# Design review: an antibody Fv against an HMA domain-containing protein

The target is an HMA domain-containing protein from a Sphingobacteriales bacterium.

Target sequence: MLEIFKTDVTNKEQASSIICLLNQHIPHCKVNFDLHDCDKILRVTGDSIPVNTIIKLISANGITCIQLN

Starting Fv, numbered sequentially along each chain: VH: EVQLVESGGGVVQPGRSLRLSCAASGFTGPPLNMHWVRQAPGKGLEWVAVIFPLTGLIYYADSVKGRFTISRDNSKSTLYLQMNNLRAEDTAVYYCARFDFYYDDGELEVISAFAYWGQGTLVTVSS VL: QSVLTQPPSVSAAPGQKVTISCSGSSSNIENQDVSWYQQLPGTAPKLLIYDDNKRLSGIPDRFSGSKSGTSATLGITGLQTGDEADYYCGTFDLILHTTVFGGGTKLTVL

Predicted starting complex, target first:
């Protein structure tokens, strides 16, 4: 399965921190950022993707995170 | 036992400075966020500032921008609020507060609300 | 002026039910998780409800939360004298990019 999210990360350091956070808390998923995209896209792949948990965890760290269809 | 303890409050004249501290103990790992919330005597809660340690983001309420600075010391798990150019309207009890998360049967639950509060420290700004 | 609007006070007899409203906007209550706090006299606030309607562990089920549109409601049934406190709603505001609170509601149990 694949889920994509629009974010407002501003640099590679923030993106790396978010990847580490997600690897720590949702280790069953694979995550990456497309920072070339104007929407700073986060991609999450896995068998069972906890969308609401991802949004809340990222938002709790001050980054806007919106699921895209 | 998890605990947040504020200190550094007192009585000061307008235009002076104070530095508040919030010591965290009993928590595991770094916090998602750390906040200051204040309450003027007989009034409601007013959010003041936040620091997000992981992303380095910091935000302030408009009423304190340019006068207050939030910071933290990772090695001591201590949150600070440097309050400069204090005004009478800054008179309040100042609380530190933070979100929480836990694992329930292997599933992560994020509490996107102030699950922990300190006891507060009183700042009085008067002549 | 608080961003979220609550009635200044409510009252009811022991054993009765009371509701406390919290009115906001599309930039906060409608699209963000609502939380509710109890503040007993002389103490720090205590989280009761998060994510609109979830009780924190240890909170009795006579406390409940709900949300419809830009309005949230805290319900308290089986009122006890120990429920006398100030109650605050809180949420994030997408335009202000900050946490906002209601002005608080004083509950009196008569």
């Amino acid at each position: 399965m694949l889920e994509i999210f629009k974010t407002d990360v501003t640099n590679k350091e923030q993106a790396s921190s978010i990847i580490c956070l997600l690897n720590q808390h949702i280790p069953h998923c694979k995550v990456n950022f497309d920072l070339h995209d104007c929407d700073k896209i986060l991609r999450v792949t896995g068998d069972s993707i906890p969308v609401n948990t991802i949004i809340k965890l990222i938002s709790a760290n001050g980054i806007t995170c919106i699921q895209l269809n | 036992e998890v605990q947040l303890v504020e200190s550094g409050g007192g009585v000061v004249q307008p235009g002076r400075s104070l530095r508040l501290s919030c010591a965290a103990s009993g928590f595991t790992g770094p916090p998602l966020n750390m906040h200051w919330v204040r309450q003027a005597p007989g009034k409601g809660l007013e959010w003041v500032a936040v620091i997000f340690p992981l992303t380095g983001l910091i935000y302030y309420a408009d009423s304190v921008k340019g006068r207050f600075t939030i910071s933290r010391d990772n090695s001591k798990s201590t949150l600070y609020l440097q309050m400069n150019n204090l005004r009478a309207e800054d008179t309040a009890v100042y609380y530190c507060a933070r979100f929480d998360f836990y694992y329930d049967d292997g599933e992560l639950e994020v509490i996107s609300a102030f699950a922990y509060w300190g006891q507060g420290t009183l700042v009085t700004v008067s002549s | 002026q608080s961003v979220l609007t609550q009635p200044p006070s409510v009252s009811a007899a022991p054993g009765q039910k009371v509701t406390i409203s919290c009115s906001g906007s599309s930039s906060n209550i409608e699209n963000q998780d609502v939380s509710w706090y109890q503040q007993l006299p002389g103490t720090a606030p205590k989280l009761l409800i998060y994510d609109d309607n979830k009780r924190l562990s240890g909170i009795p089920d006579r406390f409940s939360g709900s949300k419809s549109g830009t309005s949230a409601t805290l319900g308290i049934t089986g009122l006890q004298t120990g429920d006398e406190a100030d109650y605050y709603c809180g949420t994030f505001d997408l335009i202000l990019h900050t946490t906002v609170f209601g002005g608080g509601t004083k509950l009196t149990v008569l």

All structures and binding outcomes here are computed predictions, not measurements.

## Step 1: VH L32Y + VH L54F

VH L32 in CDR-H1 rests against target A60, and VH L54 in CDR-H2 against target S17, L21 and N61, all helical residues. The variant shows greatly reduced predicted binding, and the starting Fv remains the working design. No reliable binding mode emerges. The aromatic rings may be too bulky here, but either substitution could be responsible.

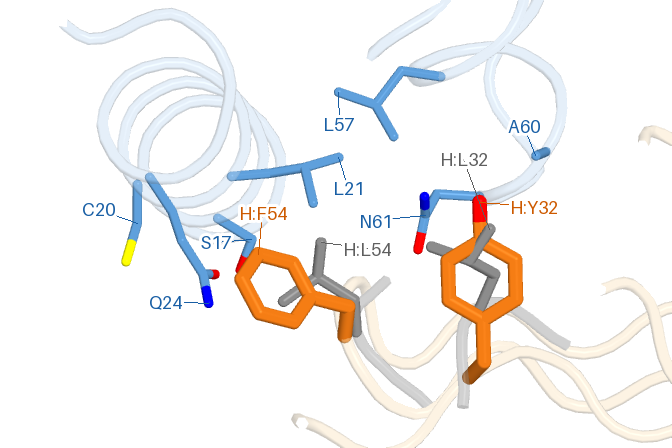
VH L32Y + VH L54F near target S17, L21, A60 and N61, with old side chains gray, new ones orange and target residues blue. Here and below, any dashes link polar atoms that lie close in one sampled model; a bond that most other predictions lack is treated as absent in the text.

## Step 2: VH N33H + VH L57W

VH N33 in CDR-H1 hydrogen-bonds to the backbone of target A60, while VH L57 in CDR-H2 lies against target loop residue G62. The pair seems to diminish predicted affinity sharply and is dropped. The Fv cannot be placed with confidence. Histidine may miss the backbone bond, or tryptophan may crowd the loop.

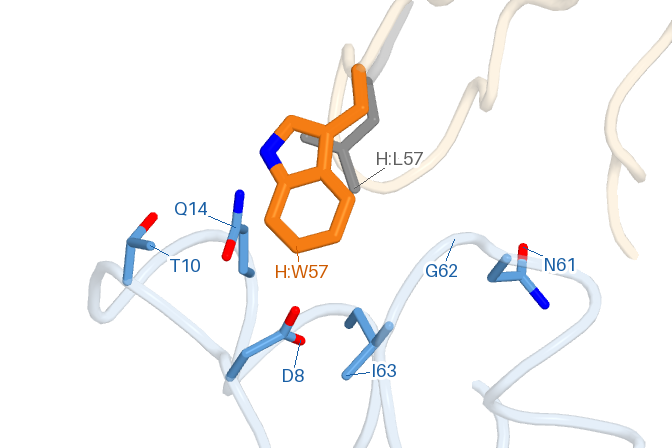
VH L57W beside target N61, G62 and I63.

## Step 3: VH T55K

VH T55 in CDR-H2 hydrogen-bonds to the backbone of target N61 and nestles against target N61 and I63. With lysine in place, the binder is predicted to fall far short of the working design, so threonine stays. The modelled complex is uncertain. A long, charged side chain probably cannot reproduce threonine's short-range bond and compact fit.

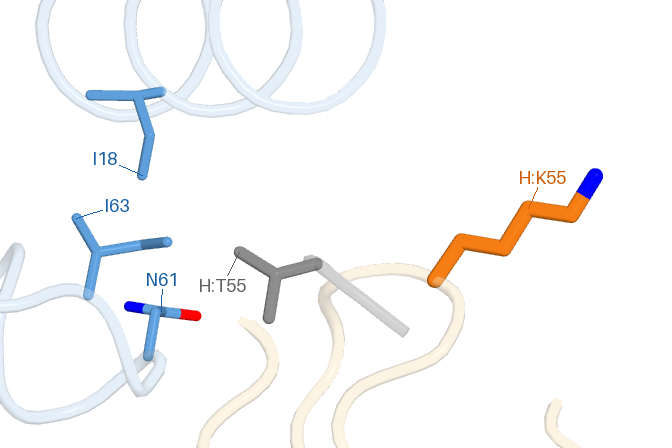
VH T55K, overlaid on the earlier design's pose, near target I18, N61 and I63.

## Step 4: VH L57V + VH F99T

VH L57 contacts target G62, and VH F99 in CDR-H3 covers target A60. Relative to the working design, the pair lowers predicted affinity steeply and is discarded. There is no dependable pose to inspect. Both side chains shrink, so lost hydrophobic contact is plausible at either site.

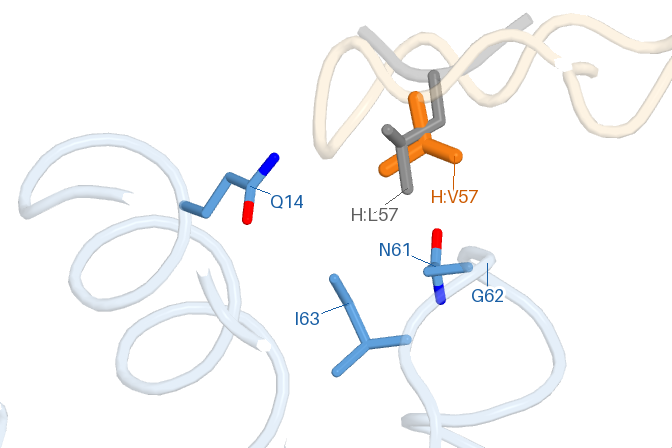
VH L57V near target Q14, N61, G62 and I63.

## Step 5: VH F52N + VH F99E

VH F52 in CDR-H2 spans target A60, N61 and G62, sharing A60 with VH F99. The predicted outcome is a loss of affinity, and both phenylalanines stay. The variant docks differently: VH N52 touches and hydrogen-bonds to target Q24, while VH E99 finds no stable partner. Polar replacements probably remove the nonpolar cover over target A60 that favors the original orientation.

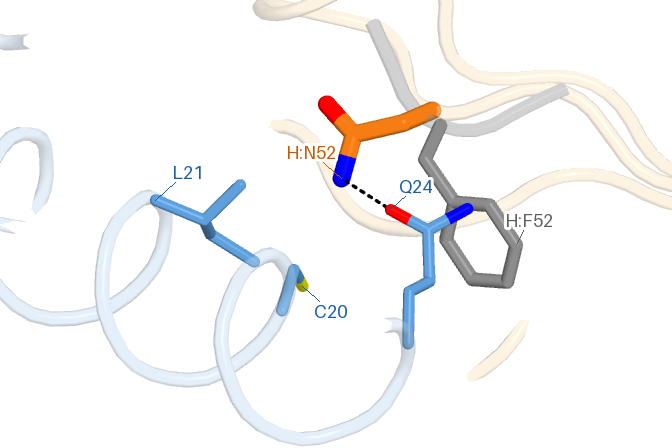
VH F52N, with the old binder overlaid on the new pose, near target C20, L21 and Q24.

## Step 6: VL F92Y + VL T99V

Neither VL F92 nor VL T99, both in CDR-L3, contacts the target consistently. The pair's predicted effect is to strengthen binding, and both substitutions enter the working design.

VL Y92 now leans on target S59 and hydrogen-bonds to its backbone, while VL V99 remains unengaged. VH Y59 and VL H97 gain bonds to the backbone of target G62, and VH L57 reaches target I63. VH L32 loosens from target A60, and a like-charge approach between VL K54 and target K56 disappears. The tyrosine hydroxyl may help settle the Fv against the target loop, although it is not tested alone.

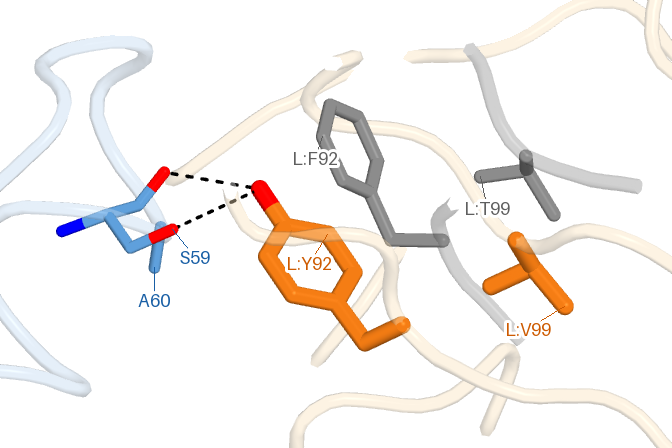
VL F92Y + VL T99V with target S59 and A60.

## Step 7: VL L94D + VL T98V

In CDR-L3, VL L94 only grazes target S59 and T64, and VL T98 has no lasting contact. The variant shows essentially unchanged predicted binding and is not adopted. VL D94 makes a backbone hydrogen bond with target S59, VL V98 stays unengaged, and VH L32 regains target A60. These gains may be minor, or offset by the cost of bringing a charge to the interface.

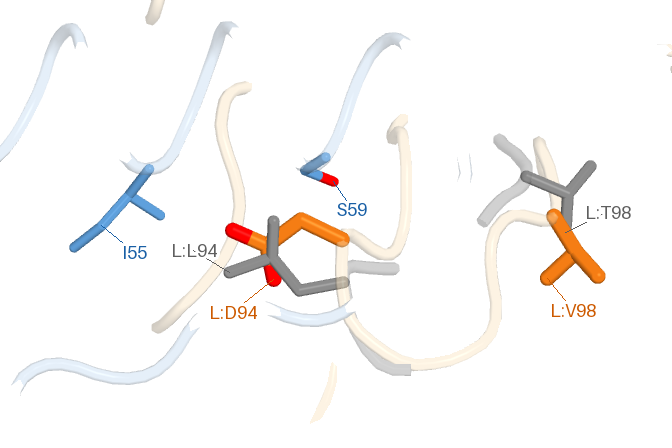
VL L94D + VL T98V with target I55 and S59.

## Step 8: VH T55G + VL D51E

VH T55 holds the backbone of target N61 and touches target I63, while VL D51 in CDR-L2 forms a salt bridge with target K56. The pair seems to cut predicted affinity severely and is set aside. No trustworthy pose results. Glutamate keeps the charge, whereas glycine removes threonine's side chain entirely. Together with step 3, this makes VH T55G the likelier cause.

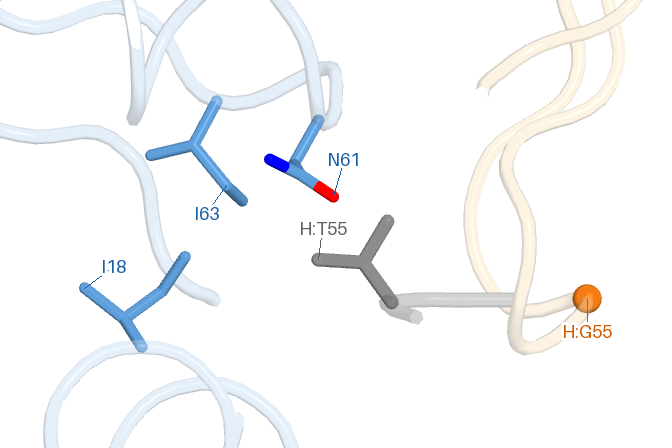
VH T55G, overlaid on the earlier design's pose, near target I18, N61 and I63.

## Step 9: VL D51T

This substitution removes the charge that VL D51 pairs with target K56. With threonine in place, the binder is predicted to roughly match the working design, which keeps its aspartate. VL T51 only brushes target K56, and VH L32 again meets target A60. The salt bridge appears dispensable, perhaps because water competes well for these charges.

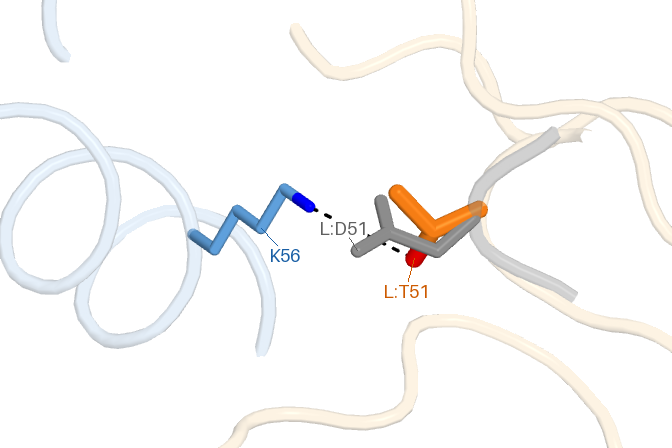
VL D51T beside target K56.

## Step 10: VH S112L

VH S112 in CDR-H3 scarcely reaches target K56. Against the working design, leucine raises predicted affinity and is carried forward. VH L112 sits against target K56 and A60. It likely fills space that serine leaves open, meeting the lysine's hydrocarbon stem and the alanine's methyl group.

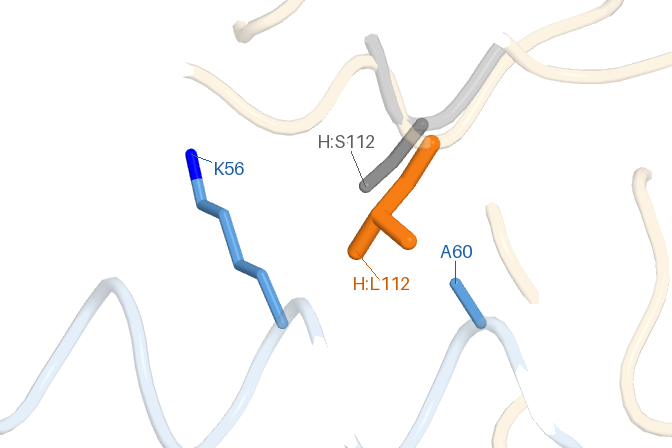
VH S112L beside target K56 and A60.

## Step 11: VH V110D

VH V110 in CDR-H3 lies against helical target residues K56 and L57. The prediction is a large loss of affinity, so valine stays. The complex no longer has a well-defined pose. Although aspartate could in principle pair with the lysine, burying a charge beside target L57 probably costs much more than it returns.

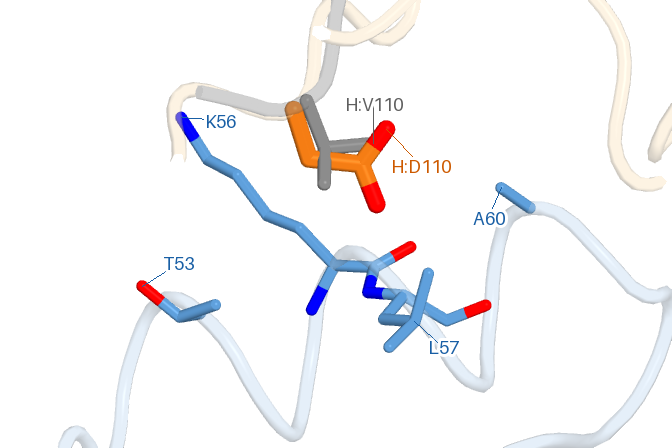
VH V110D near target T53, K56, L57 and A60.

## Step 12: VH F101M + VL Q32E

VH F101 in CDR-H3 touches target H25, and VL Q32 in CDR-L1 has no persistent partner. The modelled effect is stronger binding, and both substitutions join the working design. VH M101 still touches target H25, and VL E32 still lacks a partner, so the contacts do not explain the gain.

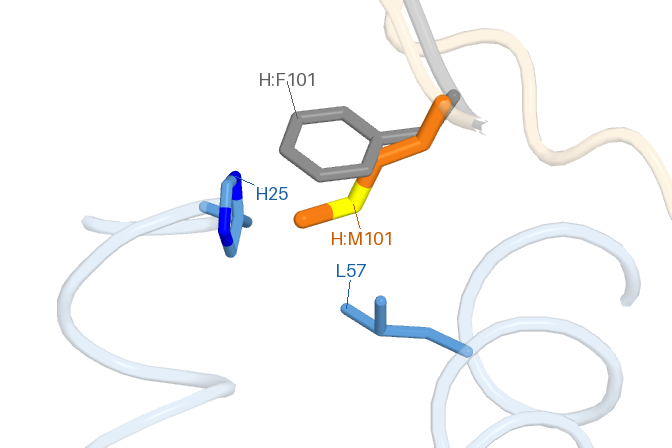
VH F101M near target H25 and L57.

## Step 13: VH L32E + VH Y59Q

VH L32 now only skims target L57, A60 and N61, while VH Y59 in CDR-H2 hydrogen-bonds to the backbone of target G62. The variant shows reduced predicted binding and is dropped.

Neither new residue holds a contact. VL Y92 lets go of target S59, VL D33 loses a salt bridge to target K56, and VL K54 again nears that lysine, though VH L112 gains target S59. These distant changes suggest a small shift of the Fv, which either substitution could cause.

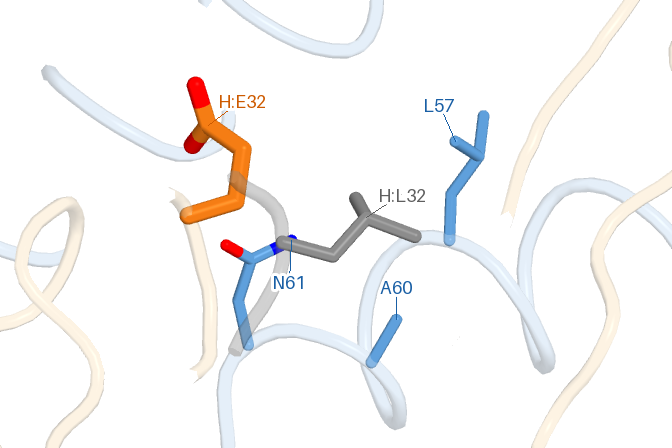
VH L32E near target L57, A60 and N61.

## Step 14: VH V110F + VL L94I

VH V110 contacts target K56 and L57, and VL L94 lightly touches target S59 and T64. The pair seems to diminish predicted affinity and is not kept.

VH F110 additionally reaches target T53, VL I94 meets target T64 and makes a backbone hydrogen bond with it, and VL Y92 and H97 gain bonds to target S59. However, VH M101 trades target H25 for L57, VH L108 loses target T53, and VH L112 loses target A60. The ring may displace its CDR-H3 neighbors, though VL L94I could also contribute.

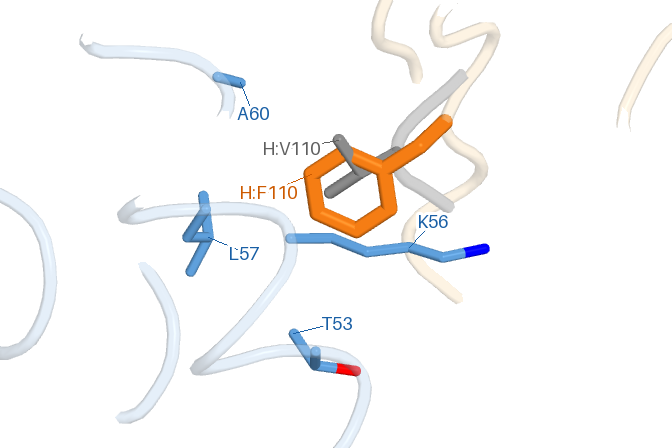
VH V110F near target T53, K56, L57 and A60.

## Step 15: VH L54F + VL L94I

VH L54 rests on target S17, L21 and N61, while VL L94 sits at the edge of target S59 and T64. With both substitutions in place, the binder is predicted to underperform the working design, and neither is retained.

VH F54 contacts target S17, C20 and L21, with a backbone hydrogen bond to S17, but leaves N61. VL I94 touches target T64 and I66, again with a backbone bond to T64, and VH L112 gains target S59. The added contacts do not explain the decline. Each substitution also appears in another unfavorable pair, but neither is isolated.

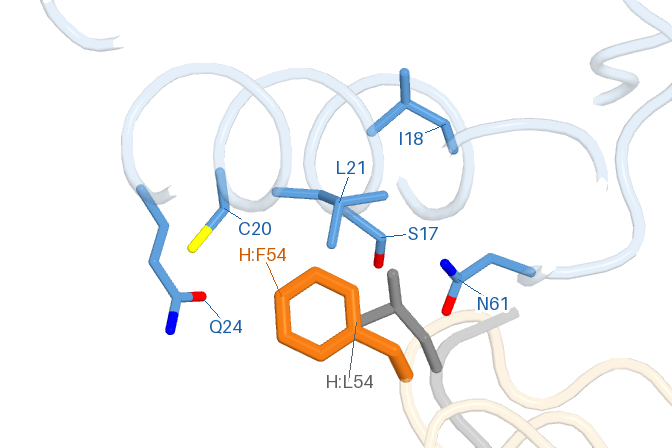
VH L54F near target S17, C20, L21 and N61.

## The resulting design

The best design combines VH F101M + VH S112L + VL Q32E + VL F92Y + VL T99V. It is predicted to bind far better than the starting Fv, with a confidently modelled interface.

Final sequence: VH: EVQLVESGGGVVQPGRSLRLSCAASGFTGPPLNMHWVRQAPGKGLEWVAVIFPLTGLIYYADSVKGRFTISRDNSKSTLYLQMNNLRAEDTAVYYCARFDMYYDDGELEVILAFAYWGQGTLVTVSS VL: QSVLTQPPSVSAAPGQKVTISCSGSSSNIENEDVSWYQQLPGTAPKLLIYDDNKRLSGIPDRFSGSKSGTSATLGITGLQTGDEADYYCGTYDLILHTVVFGGGTKLTVL

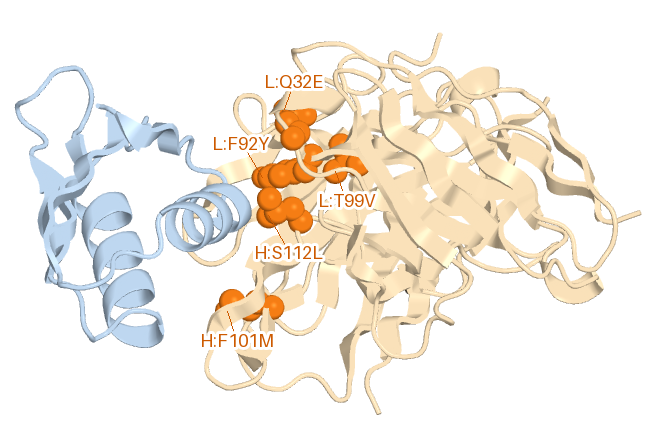
The whole final complex, with the target pale blue, the binder pale orange and side chains that differ from the start as orange spheres.

## What the predictions favor

On the target helices, the predictions favor nonpolar side chains of moderate size. VH L108, V110 and L112 cover target T53, K56, L57 and A60, and VH L54 meets target S17 and L21. VH M101 and Y103 engage target H25. Near target K56, hydrophobic contact seems to matter more than the VL D51 salt bridge.

Along target S59 to T64, they favor hydrogen bonds to the backbone from VH N33, T55 and Y59 and VL Y92 and H97, supported by nonpolar contact from VH F52 and L57. VH position 55 appears to need a compact, hydroxyl-bearing side chain.

The clearest substitutions to avoid are VH T55K and VH V110D. Paired substitutions also argue, less directly, against polar replacements for VH F52 and F99, resizing VH L57, and aromatic rings at VH positions 54 and 110. Extra contacts alone do not ensure better predicted binding, especially when existing ones are displaced.